# A nanobody against a helical face of a Deinococci terminase

The surface covered by this nanobody lay mostly on helices of a terminase from Deinococci, with loops contributing the rest. It mixed aliphatic and aromatic side chains with polar and charged ones.

The target sequence, possibly a single domain of the protein: MKELITTEQLQQGLKHYRRIARQDMLRAAETPHPDAFLKHAESRREVYALLGEHAEANDTQAVITRALELYRNLPFVTGTPEHEHPDIKGQENALENFFLLVGLDPKTRREARSKRVKLGDTP

The starting nanobody: QVQLQESGGGLVQAGGSLRLSCAASGRTSDFLLMGWYRQAPGKERELVATINIIGVTRYADSVRGRFTIARDNAKNTVYLQMNSLNPEDTAVYYCNAIKFDDSGFELPDYWGQGTQVTVSS

Predicted starting complex, target first:
């Protein structure tokens, strides 16, 4: 699809994502790893808020470009989020959710993912 | 736990139509993305159509203009209207859903068991 969703549609989707992240934050104490779960959800909410703020002054393509920059520069980490960097894994998850929201071509997402540097390695 | 229930498959003559349904059951209220994939004998599973939480759709080039995906969020159900079917559309069609899930901090993919669509010439 070549037609992009409007910034209004994008904000509607981000509002849904922020609601879900907040619901996850509220139930974190009921999960096996409450601190990691909370950090993951908080990190998702922060990314959605940043993208929503960017959309207030920019069109959908500019928000996509910004999200790709964030994703490309996000360190690659190994391990599971309950034990390894739930903040980074949460940011990654939020950006990937955003790409699904806007219908980003999977090839573009895979190319951006492949450029990420492992945590601790210098580009 | 989420279960996907597919229906509507069957045998149809070329030029005909079918409507597939996929109902999600379980404890989830929202899915990030729902859609249909298909796998013909000897081929890899391929995307047919998807619809996201706000109703934005994507289609494979091979079905664009002939197939329509629609979503009823209140019922957690996705439909695939397939028109102008030809023998190349013969495949097992799988419903797929991605929901927000906290348990492993990754989005789980859910798949139906598949429904056969056979288009005769």
């Amino acid at each position: 699809m070549k037609e992009l969703i409007t910034t209004e549609q994008l904000q509607q989707g981000l509002k849904h994502y922020r609601r879900i992240a907040r619901q996850d934050m509220l139930r974190a104490a009921e999960t096996p790893h409450p601190d990691a779960f909370l950090k993951h959800a908080e990190s998702r909410r922060e990314v959605y808020a940043l993208l929503g703020e960017h959309a207030e002054a920019n069109d959908t393509q500019a928000v996509i470009t910004r999200a790709l920059e964030l994703y490309r520069n996000l360190p690659f980490v190994t391990g599971t989020p309950e034990h390894e960097h739930p903040d980074i894994k949460g940011q990654e998850n939020a950006l990937e959710n955003f790409f699904l929201l806007v219908g980003l071509d999977p090839k573009t997402r895979r190319e951006a993912r492949s450029k990420r540097v492992k945590l601790g390695d210098t580009p | 736990q989420v279960q996907l229930q597919e229906s509507g498959g069957g045998l149809v003559q070329a030029g005909g139509s079918l409507r597939l349904s996929c109902a999600a059951s379980g404890r989830t209220s929202d899915f990030l993305l729902m859609g249909w994939y298909r796998q013909a004998p000897g081929k890899e599973r391929e995307l047919v159509a998807t619809i996201n939480i706000i109703g934005v759709t994507r289609y494979a080039d091979s079905v664009r203009g002939r197939f329509t995906i629609a979503r009823d969020n209140a019922k957690n159900t996705v439909y695939l209207q397939m028109n102008s079917l030809n023998p190349e559309d013969t495949a097992v069609y799988y419903c797929n859903a991605i929901k927000f899930d906290d348990s492993g901090f990754e989005l789980p993919d859910y798949w139906g068991q598949g429904t056969q669509v056979t288009v005769s010439s």

Residues are numbered sequentially along each chain, without an antibody numbering scheme. All structures and outcomes here were computed, and experiments might show something different. Each mutant was built on and compared with the baseline, the best design up to that point. The first baseline was the starting nanobody, which could not be placed reliably on the target.

## 1. I53P+E106G

These mutations replaced I53 in CDR2 and E106 in CDR3, neither of which had assignable contacts yet. Predicted affinity was lower, and the starting design stayed. The mutant also lacked a dependable pose. Proline restricts a backbone and glycine loosens it, so either loop may have changed shape.

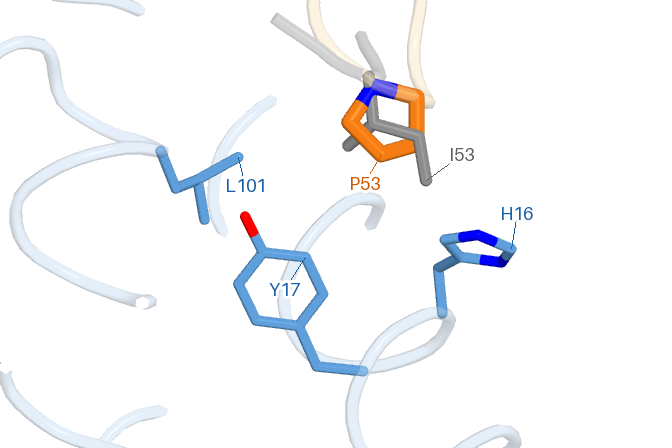
I53P near target H16, Y17 and L101, with the old side chain gray, the new one orange and target residues blue. The close-ups each come from a single predicted structure, whose polar contacts are dashed; the text counts only contacts that most of the models share.

## 2. L32K+I53V

CDR1 residue L32 became lysine and I53 was shortened to valine, again with no known partners for the old side chains. The modelled interaction got stronger, and this became the baseline.

A defined pose emerged. Binder K32 hydrogen-bonded to target N97 and lay against N97 and L100, while V53 rested on target H16 and Y17. Lysine plausibly suited this mixed patch by offering both a hydrocarbon stem and a polar tip, although the two mutations' contributions could not be separated.

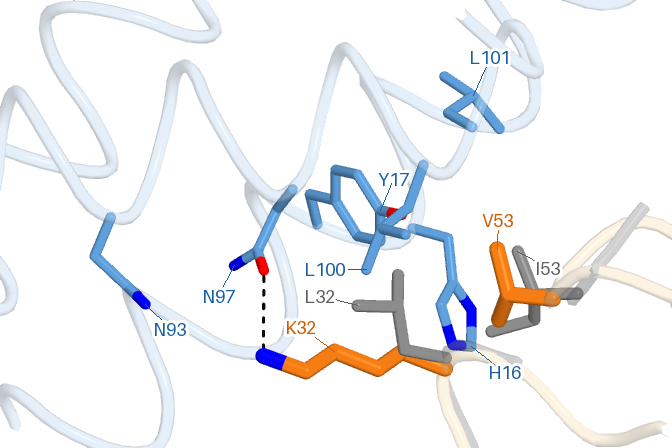
L32K+I53V with target H16, Y17, N97 and L100.

## 3. I54L+V56L

Leucine replaced two CDR2 residues: I54, which sat against target Q9, Q12, G13 and L101, and V56, which met target I5. Predicted affinity was much lower, and the placement became uncertain. Both original residues branch at the beta carbon, so their shape may have mattered more than hydrophobicity alone.

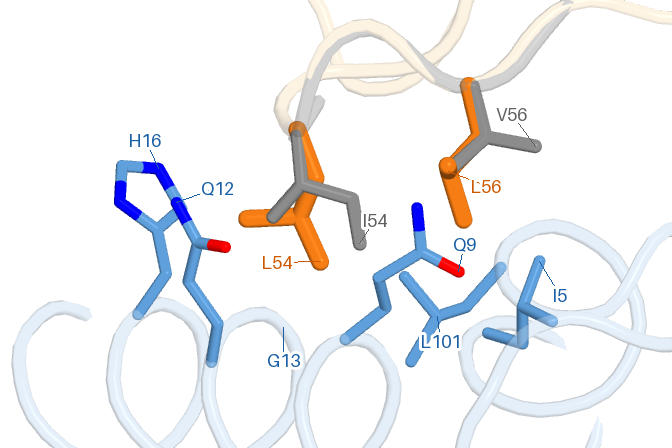
I54L+V56L superimposed on the earlier pose, beside target I5, Q9, Q12, G13 and L101.

## 4. N52D+D102Y

Before mutation, N52 in CDR2 hydrogen-bonded to the backbone of target L101, and D102 in CDR3 used its own backbone to bond to target R27. The pair made the modelled interaction far weaker, leaving no trustworthy pose. Aspartate lacks asparagine's donor amide, which suggested one cause, but the bulky tyrosine could also have contributed.

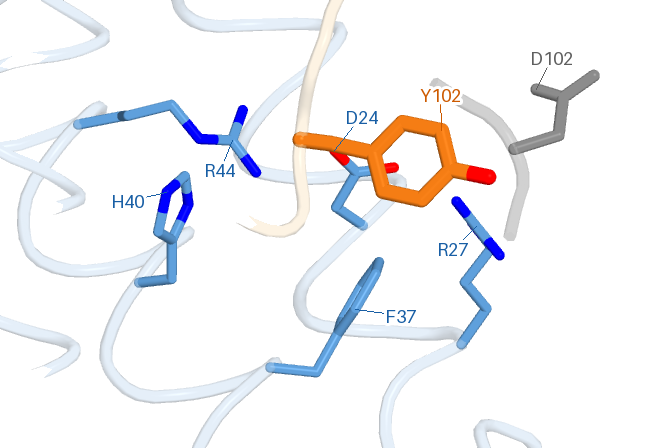
D102Y overlaid on the earlier pose, near target D24, R27, F37, H40 and R44.

## 5. K32D+S103A

This mutant reversed the charge of K32, the partner of target N97 and L100, and removed the hydroxyl from CDR3 residue S103, which grazed target R27. Predicted affinity fell sharply. No new contacts could be assigned, but a short carboxylate probably could not reproduce lysine's reach and hydrogen bonding.

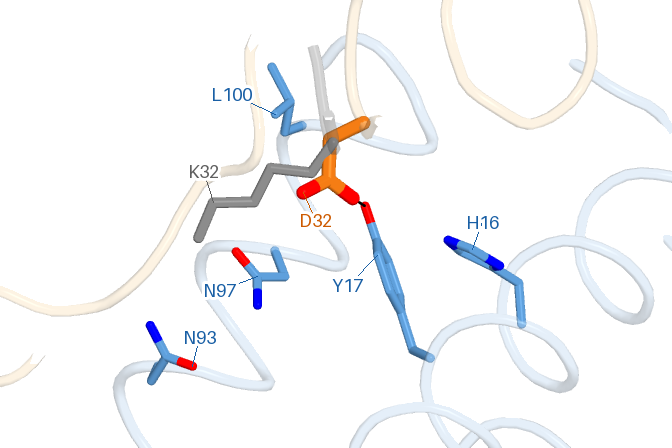
K32D with target Y17, N93, N97 and L100.

## 6. F100Y

A hydroxyl was added to F100, the CDR3 ring lying on target Y17 and I20. The modelled interaction got weaker, and the binding geometry was no longer clear. The ring's surroundings may have lacked room or a partner for a polar group.

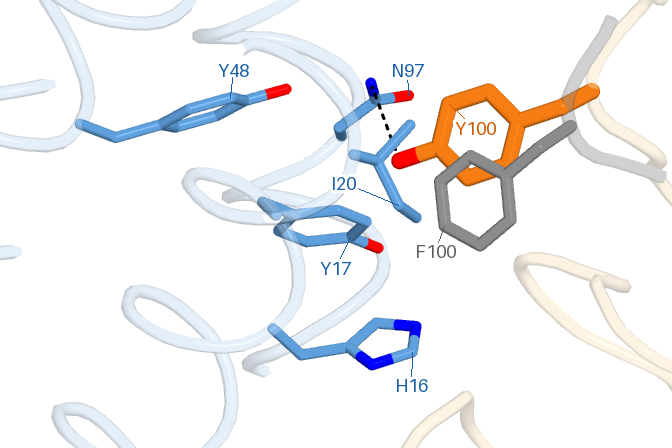
F100Y among target H16, Y17, I20, Y48 and N97.

## 7. P108V

Valine replaced P108, a CDR3 residue with no persistent target contact. Predicted affinity was much higher, and P108V joined L32K+I53V in the baseline.

V108 made no lasting contact either, but the interface shifted elsewhere. Binder F100 left target Y17 and gained H40, R44 and N93, while binder K32 lost its hydrogen bond to N97 and its packing against L100. Removing proline's constraint probably let CDR3 seat its phenylalanine differently. The lysine's hydrogen bond was apparently dispensable.

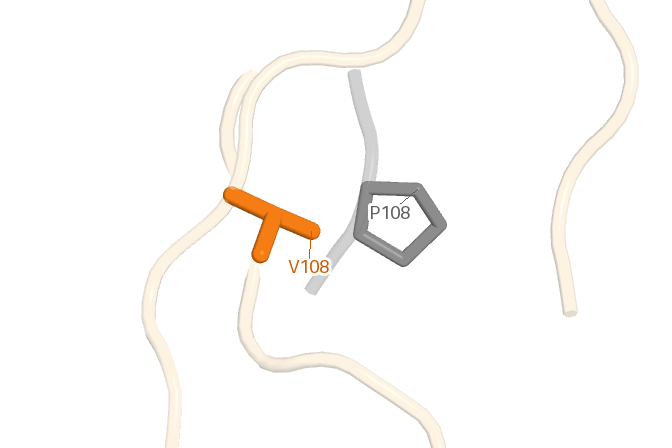
P108V, with no target residue near enough to be drawn.

## 8. S29D+E106N

Of the residues changed here, S29 in CDR1 had no regular partner, whereas E106 formed a salt bridge with target K89. The result was a stronger modelled interaction, and both mutations were carried forward.

D29 did not engage the target steadily, and N106 only brushed target P81 and K89, so the contacts did not explain the gain. Removing a negative charge near target E82 may have helped, but neither mutation was tested alone.

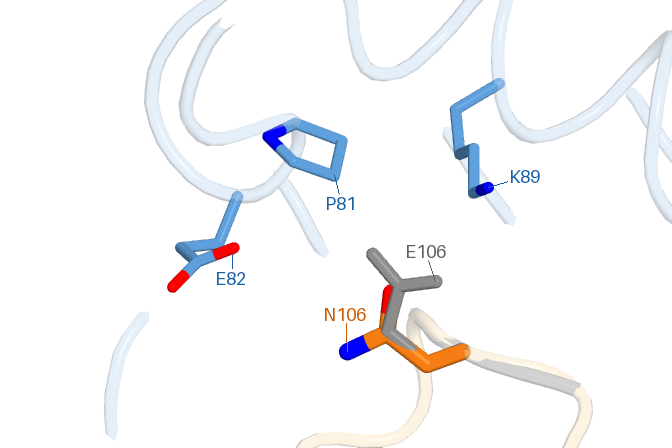
E106N beside target P81, E82 and K89.

## 9. K32L+V53L

K32, still against target N97, reverted to leucine, and V53, on target H16 and Y17, also became leucine. Predicted affinity dropped steeply, and the nanobody had no settled position. Like the starting design, this mutant paired L32 with something larger than valine at 53, suggesting a cost from losing lysine, adding bulk or both.

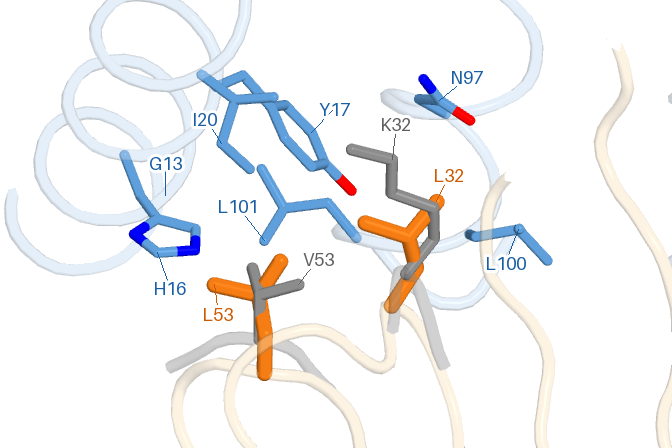
K32L+V53L with target H16, Y17, N97 and L100.

## 10. D30T+S103G

These mutations altered D30 in CDR1, which leaned on target I20, and S103, now in glancing contact with target F37. The modelled interaction became much weaker. T30 had no consistent contact, while G103 still skimmed F37. Lost packing on I20 or a more flexible CDR3 could have been responsible.

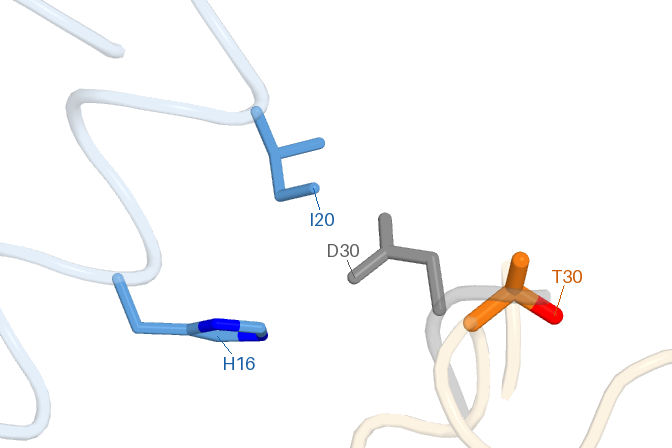
D30T near target H16 and I20.

## 11. G104D+F105L

In CDR3, G104 lightly touched target F37 and H40, and F105 nestled among target A36, F37, H40, P81 and E82. Replacing them gave far lower predicted affinity.

L105 kept F37, H40 and E82 but lost A36 and P81, and D104 just reached the acidic E82. Binder F100 also lost target R44. Binder D102 gained a salt bridge to target R27 and binder L107 packed against target E96, without making up the difference. Leucine probably filled the ring's site poorly, though replacing glycine may also have strained the loop.

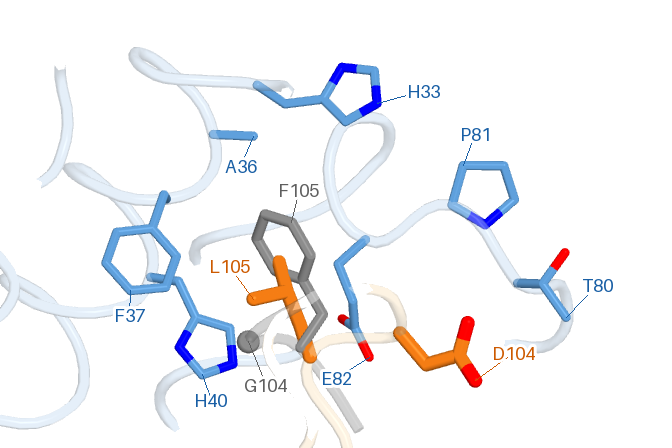
G104D+F105L with target A36, F37, H40, P81 and E82.

## 12. N52D

This time N52, hydrogen-bonded to the backbone of target L101, was mutated alone. The modelled interaction was far weaker, with no reliable pose. Since the two side chains are almost the same size, the likely cause was chemical: asparagine can donate to a backbone carbonyl, whereas charged aspartate cannot. This mutation might have been enough to account for mutant 4.

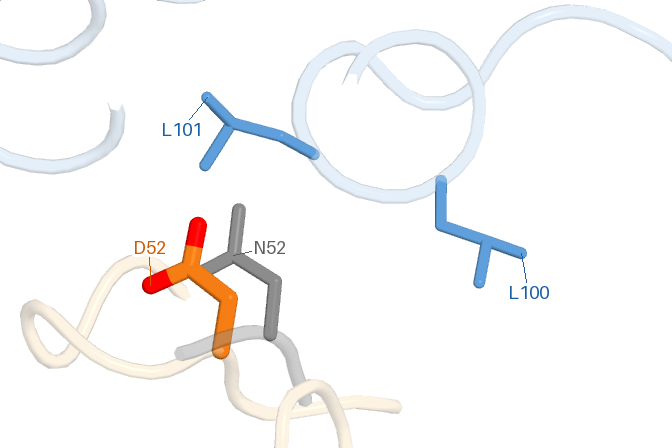
N52D beside target L100 and L101.

## 13. N106D+L107Y

Both CDR3 residues replaced here had marginal contacts, N106 with target P81 and K89, and L107 with target N93, E96 and N97. Predicted affinity came out much lower.

Y107 hydrogen-bonded to the backbone of target E96 and lay against E96 and L100, but D106 put a negative charge close to target E82. In CDR1, K32 gained target Y17 while D30 lost target I20. Repulsion and the CDR1 shift may have outweighed the tyrosine's added contacts.

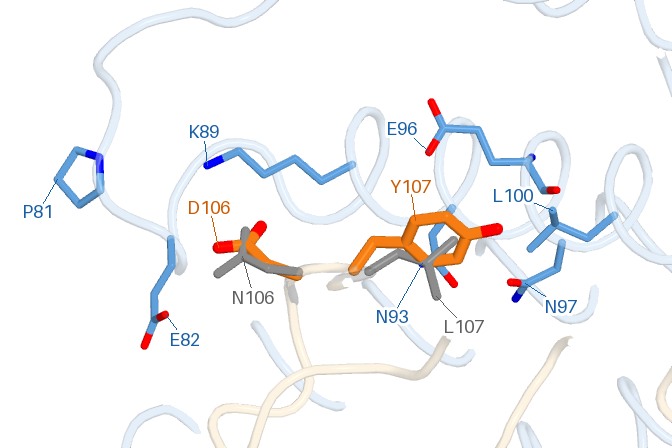
N106D+L107Y with target E82, K89, E96 and L100.

## 14. K32M+V53T

Methionine replaced K32 against target N97, and threonine replaced V53 on target H16 and Y17. The modelled interaction weakened.

M32 touched both Y17 and N97, and T53 kept valine's partners while adding a hydrogen bond to H16. Binder R27 no longer sat near the like-charged target R27, but binder D30 again lost target I20. That loss, the missing lysine charge or the cost of burying a hydroxyl could have offset the apparent gains.

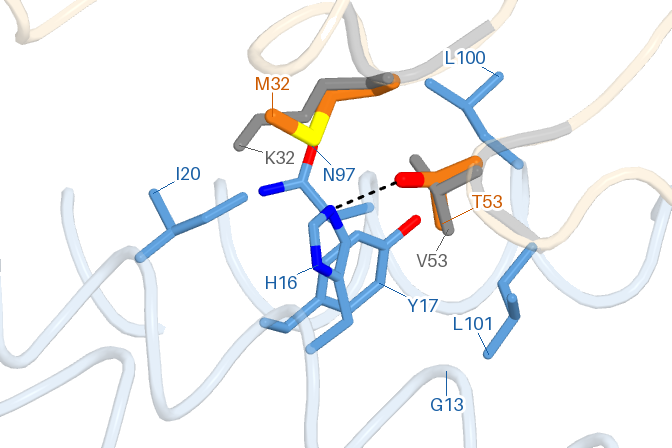
K32M+V53T with target H16, Y17, I20 and N97.

## 15. L33W

Tryptophan replaced L33, a CDR1 residue that only just reached target L100. Predicted affinity was far lower, and the complex could not be placed with confidence. The large indole may have crowded the interface or disturbed the nanobody's own loops.

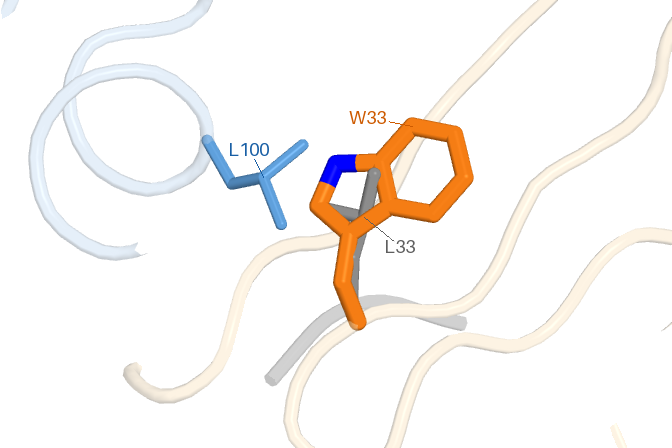
L33W next to target L100.

## The best design and what the target favored

Mutant 8 was the best overall, carrying S29D+L32K+I53V+E106N+P108V. It had a confidently modelled interface and much higher predicted affinity than the start.

Its sequence: QVQLQESGGGLVQAGGSLRLSCAASGRTDDFKLMGWYRQAPGKERELVATINVIGVTRYADSVRGRFTIARDNAKNTVYLQMNSLNPEDTAVYYCNAIKFDDSGFNLVDYWGQGTQVTVSS

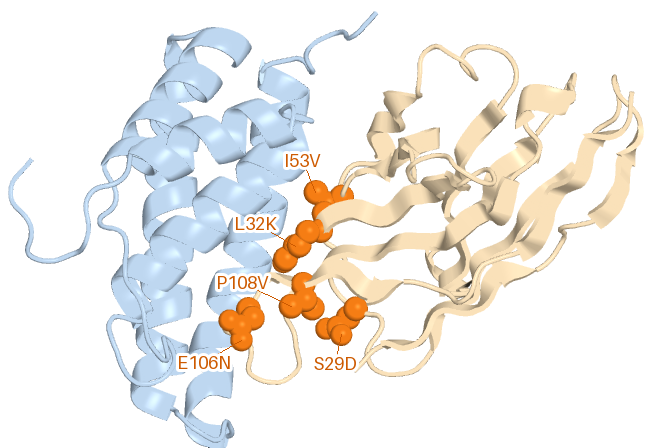
The whole final complex, with the target pale blue, the binder pale orange and side chains that differ from the start as orange spheres.

In CDR3, the predictions favored phenylalanines: F100 against target H40, R44 and N93, and F105 between the target helix bearing F37 and the loop bearing P81 and E82. Valine was preferred to proline at 108, probably through loop shape. The best design had a neutral residue at 106, near the acidic target E82.

In CDR2, they favored a donor amide at 52 for the backbone of target L101, along with beta-branched hydrophobic residues: V53 on target H16 and Y17, I54 on Q9, Q12 and L101, and V56 on I5. Binder R58, never varied, hydrogen-bonded to the backbones of target E3 and V102. In CDR1, they favored keeping K32 against target N97 and D30 against target I20.

The clearest things to avoid, on these predictions, were aspartate at binder position 52, tryptophan at 33 and, less severely, tyrosine at 100. Paired mutations also argued, less directly, against leucine at 53, 54, 56 or 105 and acidic residues at 32, 104 or 106. An added hydrogen bond or salt bridge was not favored where it came with the loss of existing packing.